Side-chain changes in an antibody Fv designed against an EfeO-type cupredoxin-like protein

The target is an EfeO-type cupredoxin-like domain-containing protein from Alphaproteobacteria: MLYFMICALAAALPAYAGGFVEVDLIIKDHKFHPETLKLPAGKKIRITVHNQDSTIEEFESIDLKREKIVLGNSKARVILAPLKPGTYKFFGEFHEETAQGKIVVEQETGKDV

The starting Fv, with each chain numbered sequentially: VH: QVQLVQSGAEVKKPGSSVKVSCKASGGSFSNSAVHWVRQAPGQGLEWMGIIIIISGITYYNQRFKGRVTITADESTSTAYMELSSLRSEDTAVYYCARNTEEITDQQLPAVWGQGTLVTVSS VL: DIVMTQTPLSLSVTPGQPASISCRSSQSRRYEDNTDGLHWYLQKPGQSPQLLIYEGSYRASGVPDRFSGSGSGTDFTLKISRVEAEDVGVYYCMQNLGPLYTFGQGTKLEIK

Co-folded model of the target and the binder:
């Protein structure tokens, strides 16, 4: 399977052939950046969580049934099975009051003629 | 290719310290983490600790009660593990291991050094 | 402290036959089907450990597809569909679902 890089303004378009849609999520100042991730429905997702704080954190989501420790100044990956459209909340277990976010899953574009 | 080469075998007396080196080549050392894992003769693997290279932040297995110190020197791409107050049960092969860019899960130990035998005897 | 208990501790397998190794965590996972922090290693005789399976089911580069991993809750399984002579060694599960890392005690696989 070949990837194409199509747009100079953005990352390469994802190619789905049993692979993952790749996305980054940053922890800084005990907050997630961005607070809202927009992801396509029906595709496997790999989130690389970059912890830019020196303190340990945990990406956690009751809606997704996932938890993953992210050491300070390190990164970890969270893998998601294909999701239906909807909103899925997540938080940082070690800093719940500040580290809040959500994933908004939308149907793929290009539907309807 | 990422490779890890460790210092040679050592024989130590009880109560002394040992410092094992782990030199990395290939890949980005600064963007990696280095684990230390030991294996006593005929026994399983025991995780000792990790250093996040870019920051120098370390996490340790509490079972070593502060006897282990992990450091790194970015200018030489070398990590070190020092174990103090040695006892006969510290006789083991000591491994360093690091992540690869392909697999990034809490800095998984994916590429391993050849191991360093440390023998503690009187 | 989390303890990872492997069963069996030793098995002897005729070449071409399947093998199955279980790993159980002493602590319940909050999310029953979460395998993100469970990994498998093989240490062949006289060699350093090598990563086989990461995050429960993904094969590391160069690992044959006769190796597969699965699990849920506290129970995880490594399967070899057809054991070959090169598969001899000690298999370890490893978890990093907690803040630190823990290996299982190991399962020695031998050829009968």
């Amino acid at each position: 399977m070949l990837y194409f890089m199509i747009c100079a303004l953005a990352a390469a378009l994802p190619a789905y052939a049993g692979g993952f849609v790749e996305v980054d999520l940053i922890i800084k100042d005990h907050k997630f950046h961005p607070e809202t991730l927009k992801l396509p429905a029906g595709k496997k997702i790999r989130i690389t969580v970059h912890n830019q704080d020196s303190t340990i954190e945990e990406f956690e989501s009751i809606d997704l049934k996932r938890e993953k420790i992210v050491l300070g100044n390190s990164k970890a990956r969270v893998i998601l099975a294909p999701l239906k459209p909807g909103t899925y909340k997540f938080f940082g277990e070690f800093h719940e009051e500040t580290a809040q976010g959500k994933i908004v899953v939308e149907q793929e574009t290009g539907k309807d003629v | 290719q990422v490779q890890l080469v460790q210092s040679g075998a050592e024989v130590k007396k009880p109560g002394s310290s040992v410092k094992v080196s782990c030199k990395a080549s290939g890949g980005s050392f600064s963007n990696s983490a280095v684990h230390w894992v030991r294996q006593a003769p005929g026994q399983g693997l025991e995780w000792m600790g990790i250093i996040i290279i870019i920051s120098g932040i370390t996490y340790y297995n509490q079972r070593f009660k502060g006897r282990v110190t992990i450091t790194a020197d970015e200018s030489t791409s070398t990590a070190y593990m020092e174990l103090s107050s040695l006892r006969s049960e510290d006789t083991a092969v000591y491994y360093c291991a690091r992540n690869t860019e392909e697999i990034t899960d809490q800095q998984l130990p994916a590429v391993w050094g050849q191991g360093t035998l440390v023998t503690v005897s009187s | 402290d989390i303890v990872m208990t492997q069963t069996p501790l030793s098995l002897s397998v005729t070449p071409g036959q399947p093998a199955s190794i279980s790993c159980r965590s002493s602590q319940s996972r909050r999310y029953e089907d979460n395998t993100d922090g469970l990994h498998w290693y093989l240490q062949k005789p006289g060699q350093s450990p090598q990563l086989l399976i990461y995050e429960g089911s993904y094969r590391a580069s160069g690992v044959p597809d006769r190796f597969s991993g699965s699990g849920s809750g506290t129970d995880f399984t490594l399967k070899i569909s057809r054991v070959e002579a090169e598969d001899v060694g000690v298999y370890y599960c490893m978890q990093n679902l907690g803040p630190l890392y823990t290996f299982g005690q190991g399962t020695k696989l031998e050829i009968k």

Every structure and binding outcome here is predicted, and none has been measured.

The first variant changes light-chain Tyr31 to Phe, Tyr58 to Gly and Leu97 to Phe. Tyr31 hydrogen-bonds to target Glu60 and lies against Ile62 and Lys65 through Glu67. Tyr58 rests on target Phe20 and Ile79, while Leu97 grazes Glu67 and Ile69. Carrying these changes, the binder is predicted to bind far worse than the starting design. It has no reliable placement, but losing a bonding hydroxyl and an entire ring could plausibly explain the result.

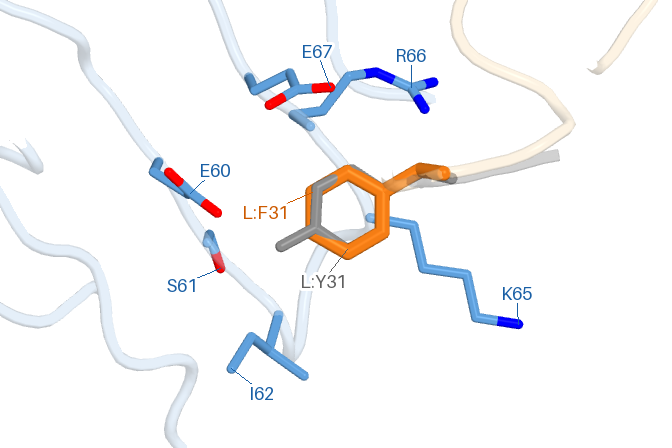
Light-chain Tyr31 to Phe beside target Glu60, Ile62 and Arg66, with the old side chain gray, the new one orange and the target blue. Throughout, dashed lines are the polar contacts of just the one model drawn; only those that persist from model to model count as bonds in the text.

Again from the start, heavy-chain Asn31 goes to Asp, heavy-chain Gln107 to Glu and light-chain Tyr58 to Phe. Asn31 has no lasting contact, Gln107 brushes target Ser74 and Lys75, and Tyr58 covers target Phe20 and Ile79. The prediction classes this set as strongly affinity-reducing. With no dependable pose, the effect of the added negative charges cannot be told from that of the missing hydroxyl.

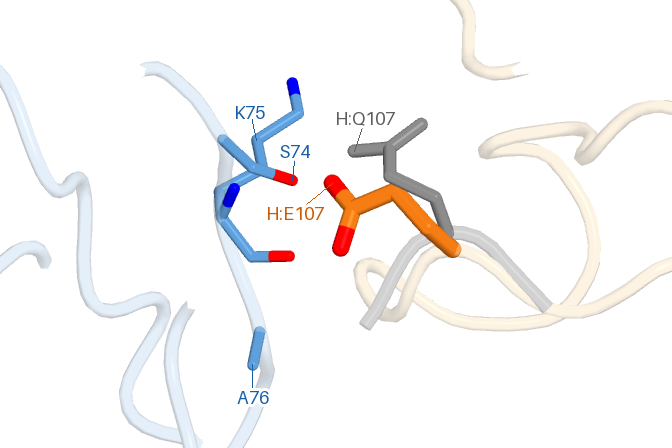
Heavy-chain Gln107 to Glu, overlaid on the earlier pose, near target Ser74, Lys75 and Ala76.

Next come light-chain Asp33 to Gln, Asn34 to His and Pro99 to Trp. Asp33 forms a salt bridge with target Arg66, Asn34 bonds to the target backbone at Glu67, and Pro99 skims target Ile56, Ile69 and Leu71. Computed affinity appears far lower than that of the running best, and the binding mode is unresolved. The lost charge pair may matter, as may the bulk of tryptophan.

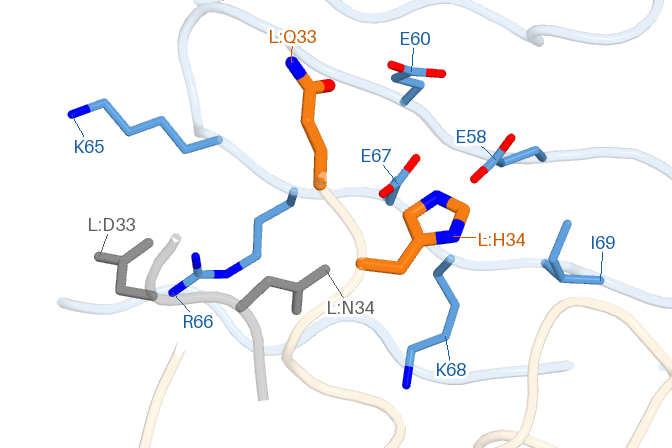
Light-chain Asp33 to Gln and Asn34 to His, overlaid on the earlier pose, near target Arg66 and Glu67.

In the heavy chain, a variant takes Ile52 to Val, Ile57 to Asn and Gln106 to Met. Ile52 contacts target Asn73 and Ser74, Ile57 contacts target Ser54 and Asn73, and Gln106 pairs backbone to backbone with target Lys75. When these changes are introduced, predicted binding improves, and this becomes the running best. Val52 stays on Asn73, Asn57 hydrogen-bonds to the Ser54 backbone, and Met106 keeps the backbone pairing while leaning on Ser74. Light-chain Asp36 and Glu55 gain bonds to target Ile79 and Arg77, respectively, though light-chain Asn34 loses its bond. An amide probably suits the target's exposed loop backbone better than isoleucine, but no change is isolated.

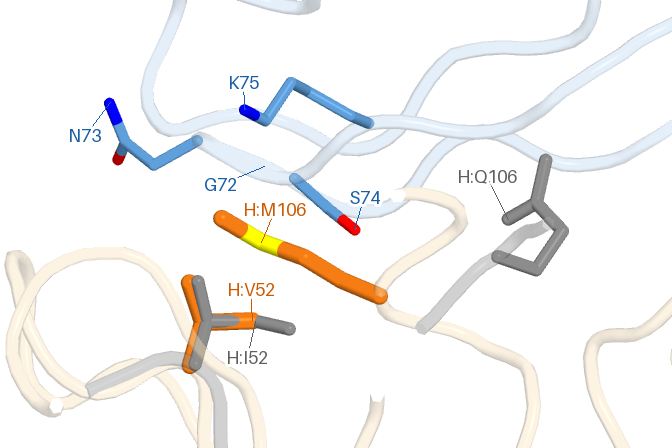
Heavy-chain Gln106 to Met and Ile52 to Val along target Gly72 to Lys75, with the old binder overlaid on the new pose.

From there, heavy-chain Val52 returns to Ile and Asn57 to Ile, while Met106 goes to Glu. The outgoing residues touch target Asn73, Ser54, and Ser74 with Lys75, respectively. So altered, the binder is modelled as impaired relative to the running best. The isoleucines recover their old contacts, and Glu106 bonds to Ser74 and forms a salt bridge with Lys75. That attractive pairing may not repay the hydrogen bonds lost from heavy-chain Asn57 and Gln107 and light-chain Asp36.

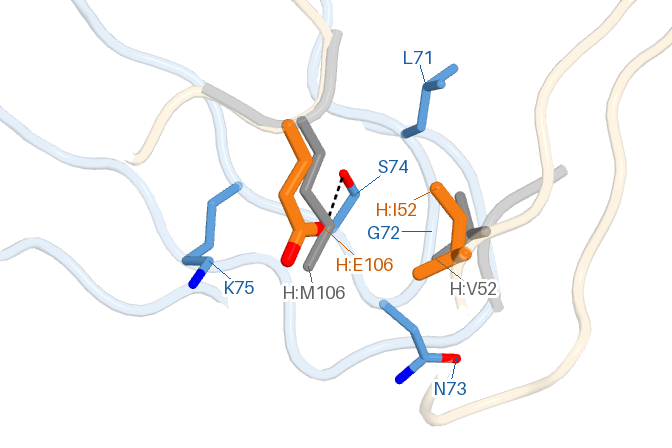
Heavy-chain Met106 to Glu and Val52 to Ile along target Leu71 to Lys75.

Another variant combines heavy-chain Asp105 to Gln with light-chain Tyr31 to Asn and Tyr58 to Thr. Asp105 pairs with target Lys68 and contacts Ala76 and the Arg77 backbone. Tyr31 sits on target Glu60 and Lys65 through Glu67, and Tyr58 on Phe20. By prediction, the combination is strongly affinity-reducing. No trustworthy pose emerges, plausibly because a charge pair and both aromatic surfaces go at once.

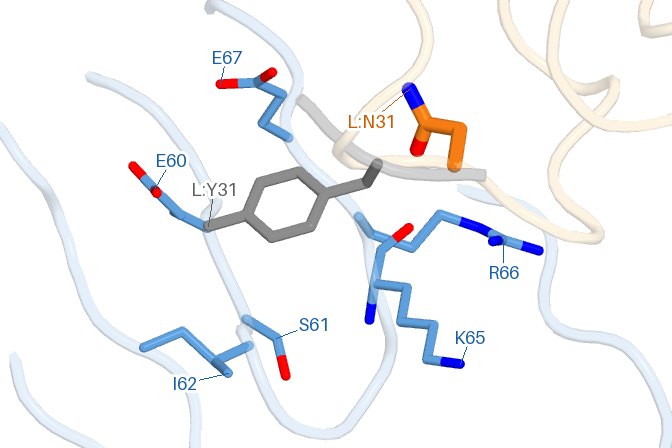
Light-chain Tyr31 to Asn, overlaid on the earlier pose, near target Glu60, Lys65 and Arg66.

Heavy-chain Val52 to Tyr and Tyr59 to Asn are then tried with light-chain Arg30 to Asp. Val52 touches target Asn73, Tyr59 meets target Ile56, Leu71 and the Gly72 backbone, and Arg30 bridges target Glu60, Glu67 and Glu93. Modelled affinity seems far below that of the running best, with no settled placement. Aspartate would likely be repelled by those glutamates, though the heavy-chain changes may also disrupt packing.

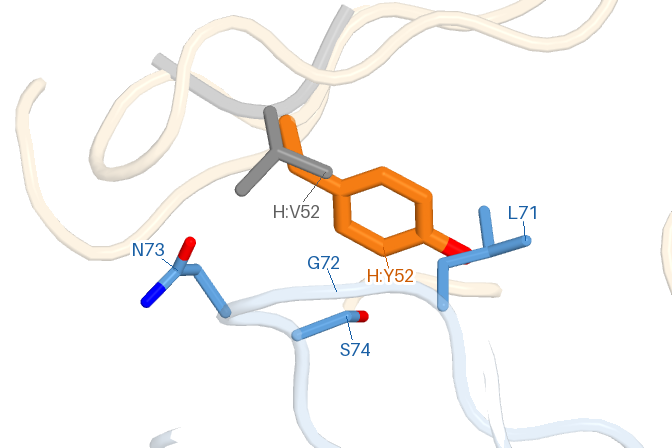
Heavy-chain Val52 to Tyr, overlaid on the earlier pose, near target Leu71 to Ser74.

The next set is heavy-chain Val52 to Leu with light-chain Tyr54 to Arg and Tyr58 to Leu. Val52 lies on target Asn73, the framework residue Tyr54 grazes target Arg77, and Tyr58 lies on target Phe20. Introducing these greatly weakens predicted binding. The pose is too uncertain to read, but an arginine near Arg77 and the loss of a flat ring are both reasonable suspects.

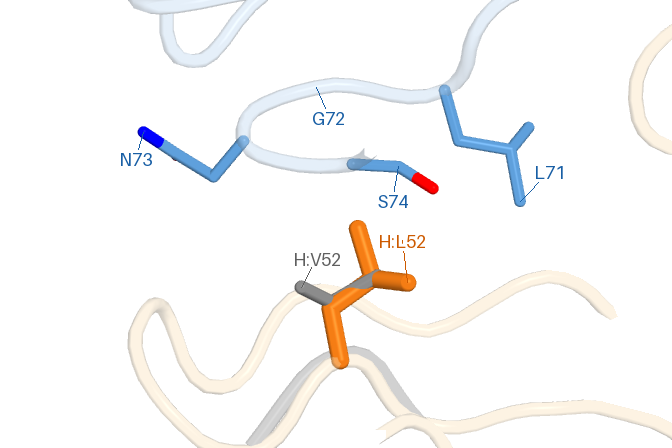
Heavy-chain Val52 to Leu, overlaid on the earlier pose, near target Leu71 to Ser74.

Heavy-chain Thr104 to Asp and Met106 to Gln come with light-chain Asn96 to Ser. Thr104 brushes target Lys75 and Arg77, Met106 holds target Ser74 and the Lys75 backbone, and Asn96 just reaches target Lys68. Carrying these, the binder is essentially unchanged in predicted binding, and the running best stays. Asp104 forms a salt bridge with Lys75, Gln106 keeps the backbone pairing, and Ser96 makes no lasting contact. Losses elsewhere, including the bond from heavy-chain Gln107 to Ser74, may cancel the gains.

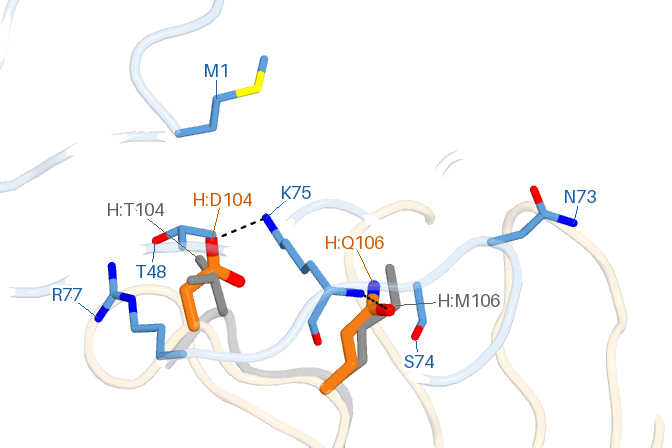
Heavy-chain Met106 to Gln and Thr104 to Asp near target Ser74, Lys75 and Arg77.

A related variant takes heavy-chain Thr104 to Gly, light-chain Thr35 to Pro and light-chain Asn96 to Asp. Thr104 and Asn96 have only those glancing contacts, and Thr35 has no persistent one. The set is computed to be affinity-enhancing and becomes the running best. The new residues touch the target no more than the old, so direct contacts do not explain it. Elsewhere, heavy-chain Asn57 and Ile103 gain hydrogen bonds to target Gly72 and Arg77, respectively, while some other bonds lapse. Glycine and proline may favor useful loop shapes, and Asp96 may complement nearby target Lys68.

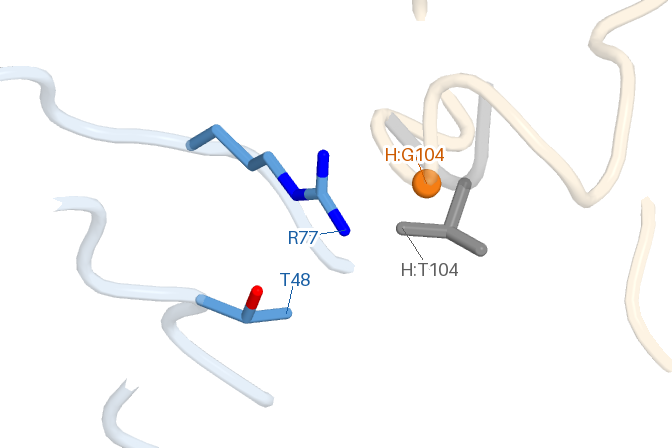
Heavy-chain Thr104 to Gly near target Thr48 and Arg77.

On this background, heavy-chain Ile54 goes to Gly, light-chain Glu32 to Arg and light-chain Asn34 to Asp. Ile54 skims target Asn73, Glu32 has no stable partner, and Asn34 rests on target Arg66. Predicted affinity appears lower than that of the running best. Asp34 still rests on Arg66, and neither Gly54 nor Arg32 engages the target, so the contacts offer little explanation.

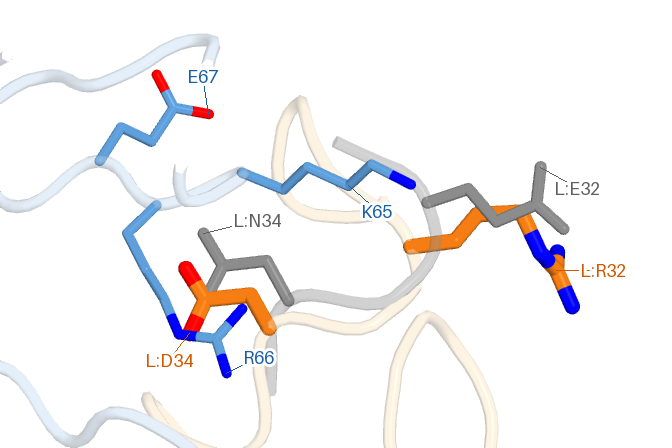
Light-chain Asn34 to Asp and Glu32 to Arg near target Lys65, Arg66 and Glu67.

Heavy-chain Ile54 to Gly and light-chain Asn34 to Asp are repeated, now with light-chain Arg30 to Lys. Arg30 currently pairs with target Glu60 and Glu93. When these enter the running best, computed binding is left about the same, and they are not kept. Lys30 retains the Glu60 salt bridge, while Asp34 bonds to the target's Glu67 backbone but sits near its like charge. Comparison with the previous variant suggests that Arg32 is costly or that Lys30 offsets the shared changes.

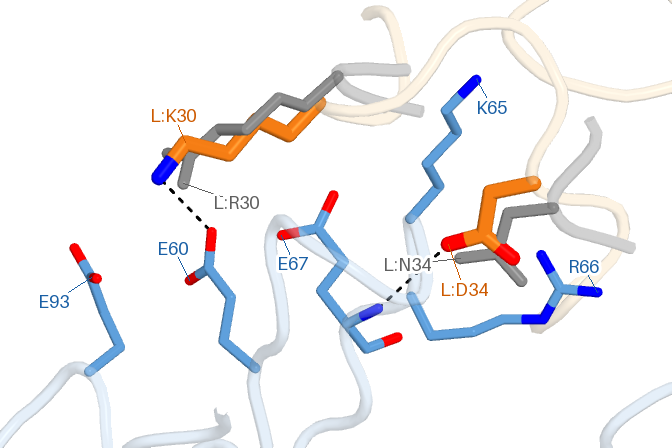
Light-chain Arg30 to Lys and Asn34 to Asp near target Glu60, Glu67 and Glu93.

Heavy-chain Ile103 to Leu is combined with light-chain Asp33 to Tyr and Tyr58 to Asn. The Ile103 backbone bonds to target Arg77, Asp33 grazes target Lys65 and Arg66, and Tyr58 covers target Phe20 and Ile79. With these changes, the binder is predicted to be severely impaired. Leu103 keeps its bond and the Tyr33 backbone bonds to Arg66, but Asn58 loses hold of the target. Uncovering that hydrophobic patch is a likely cost, as is the lost salt bridge from light-chain Glu55 to target Lys68.

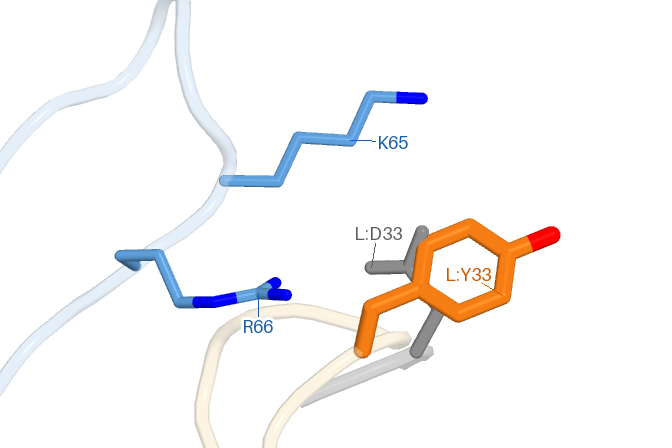
Light-chain Asp33 to Tyr near target Lys65 and Arg66.

Then heavy-chain Asn57 goes to His, heavy-chain Met106 to Gln and light-chain Asn34 to Tyr. Asn57 bonds to the target backbone at Ser54 and Gly72, Met106 lies along target Ser74 and Lys75, and Asn34 touches target Arg66. The predicted effect is strongly affinity-reducing. His57 loses those hydrogen bonds, whereas Gln106 adds bonds and Tyr34 stays on Arg66. Since Gln106 appeared earlier in a neutral variant, suspicion falls mainly on His57, without proof.

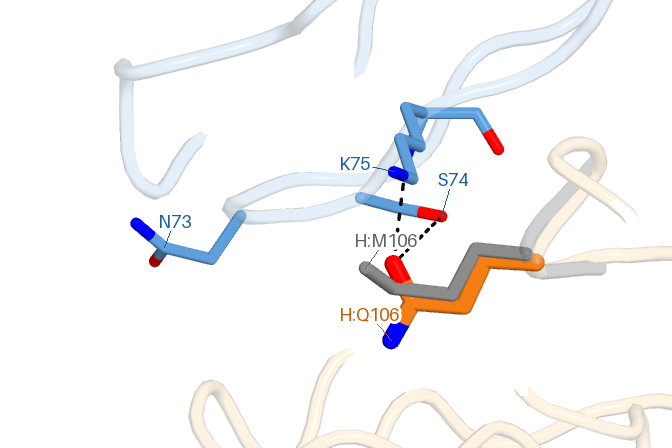
Heavy-chain Met106 to Gln near target Asn73, Ser74 and Lys75.

Another combination is heavy-chain Asp105 to Tyr with light-chain Asn34 to His and Tyr101 to Trp. Asp105 pairs with target Lys68 and touches Ala76, Asn34 meets target Arg66, and Tyr101 brushes target Leu71. Expected affinity is far lower than that of the running best. All the new rings find target surface: Tyr105 on Lys75 through Arg77, His34 on Arg66 and Ile79, and Trp101 on Leu71. That packing apparently cannot replace the Asp105 salt bridge and the backbone pairing of heavy-chain Met106, which also disappears.

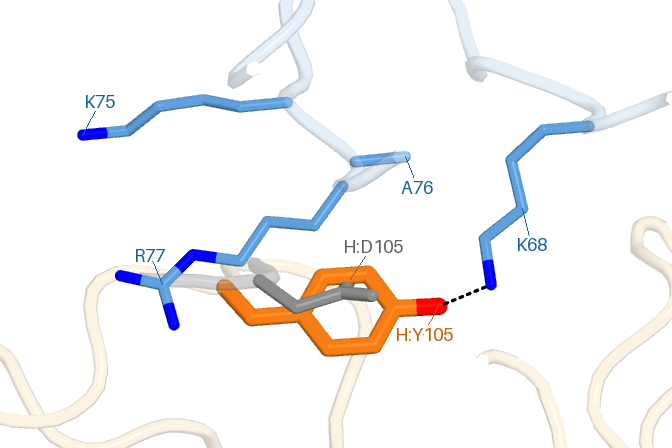
Heavy-chain Asp105 to Tyr near target Lys68, Lys75, Ala76 and Arg77.

Heavy-chain Asp105 to Tyr is also tried with heavy-chain Gln107 to Trp and light-chain Tyr31 to His. Asp105 holds target Lys68, Gln107 now bonds to target Ser74 and the backbone of Ile69 and Leu71, and Tyr31 occupies its site by target Glu60. Once these are introduced, modelled binding is greatly weakened and no credible pose remains. Tryptophan probably cannot reproduce the glutamine's hydrogen bonds, though either other change could contribute.

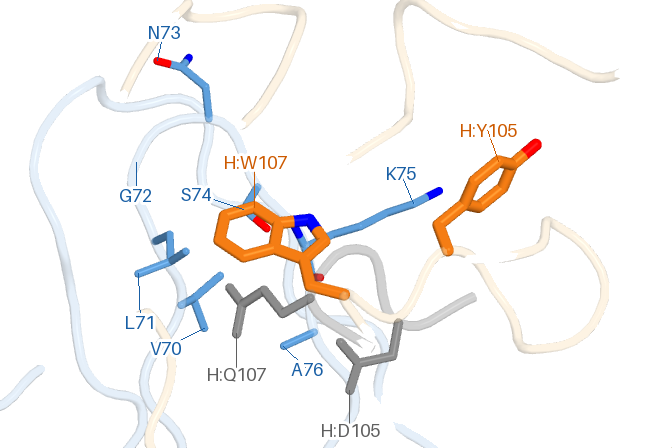
Heavy-chain Gln107 to Trp and Asp105 to Tyr, overlaid on the earlier pose, along target Val70 to Ala76.

The best design overall carries heavy-chain Val52, Asn57, Gly104 and Met106 with light-chain Pro35 and Asp96. It is predicted to bind far better than the start, with moderate confidence in the interface.

Its sequence: VH: QVQLVQSGAEVKKPGSSVKVSCKASGGSFSNSAVHWVRQAPGQGLEWMGIIVIISGNTYYNQRFKGRVTITADESTSTAYMELSSLRSEDTAVYYCARNTEEIGDMQLPAVWGQGTLVTVSS VL: DIVMTQTPLSLSVTPGQPASISCRSSQSRRYEDNPDGLHWYLQKPGQSPQLLIYEGSYRASGVPDRFSGSGSGTDFTLKISRVEAEDVGVYYCMQDLGPLYTFGQGTKLEIK

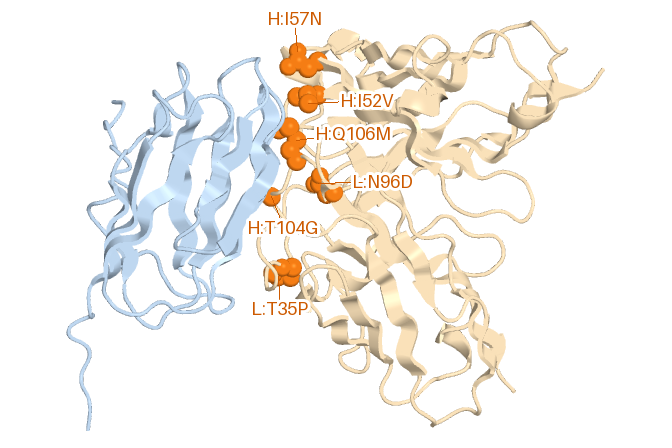
The final complex, with the target pale blue, the binder pale orange and side chains that differ from the start as orange spheres.

The predictions favor a heavy chain that follows the target from Lys68 to Arg77, often bonding to its backbone. That means amides at heavy-chain 57 and 107, aspartate at 105 facing target Lys68, and intact backbone pairing at 106. Heavy-chain Ile50, a compact Val52 and Tyr59 supply packing around target Leu71. In the light chain, the predictions favor a positive residue at 30 facing target Glu60, tyrosine at 31 beside it, glutamate at 55 for target Lys68, and tyrosine at 58 over target Phe20 and Ile79. Loop residues with little direct contact also appear to matter.

Because the changes come in groups, these preferences are inferences. Still, every variant that replaces light-chain Tyr31 or Tyr58, or heavy-chain Asp105 or Gln107, is predicted to bind far worse. The predictions argue against trading well-placed polar groups for bulky rings, putting like charges face to face, or assuming that an extra salt bridge alone will improve the design.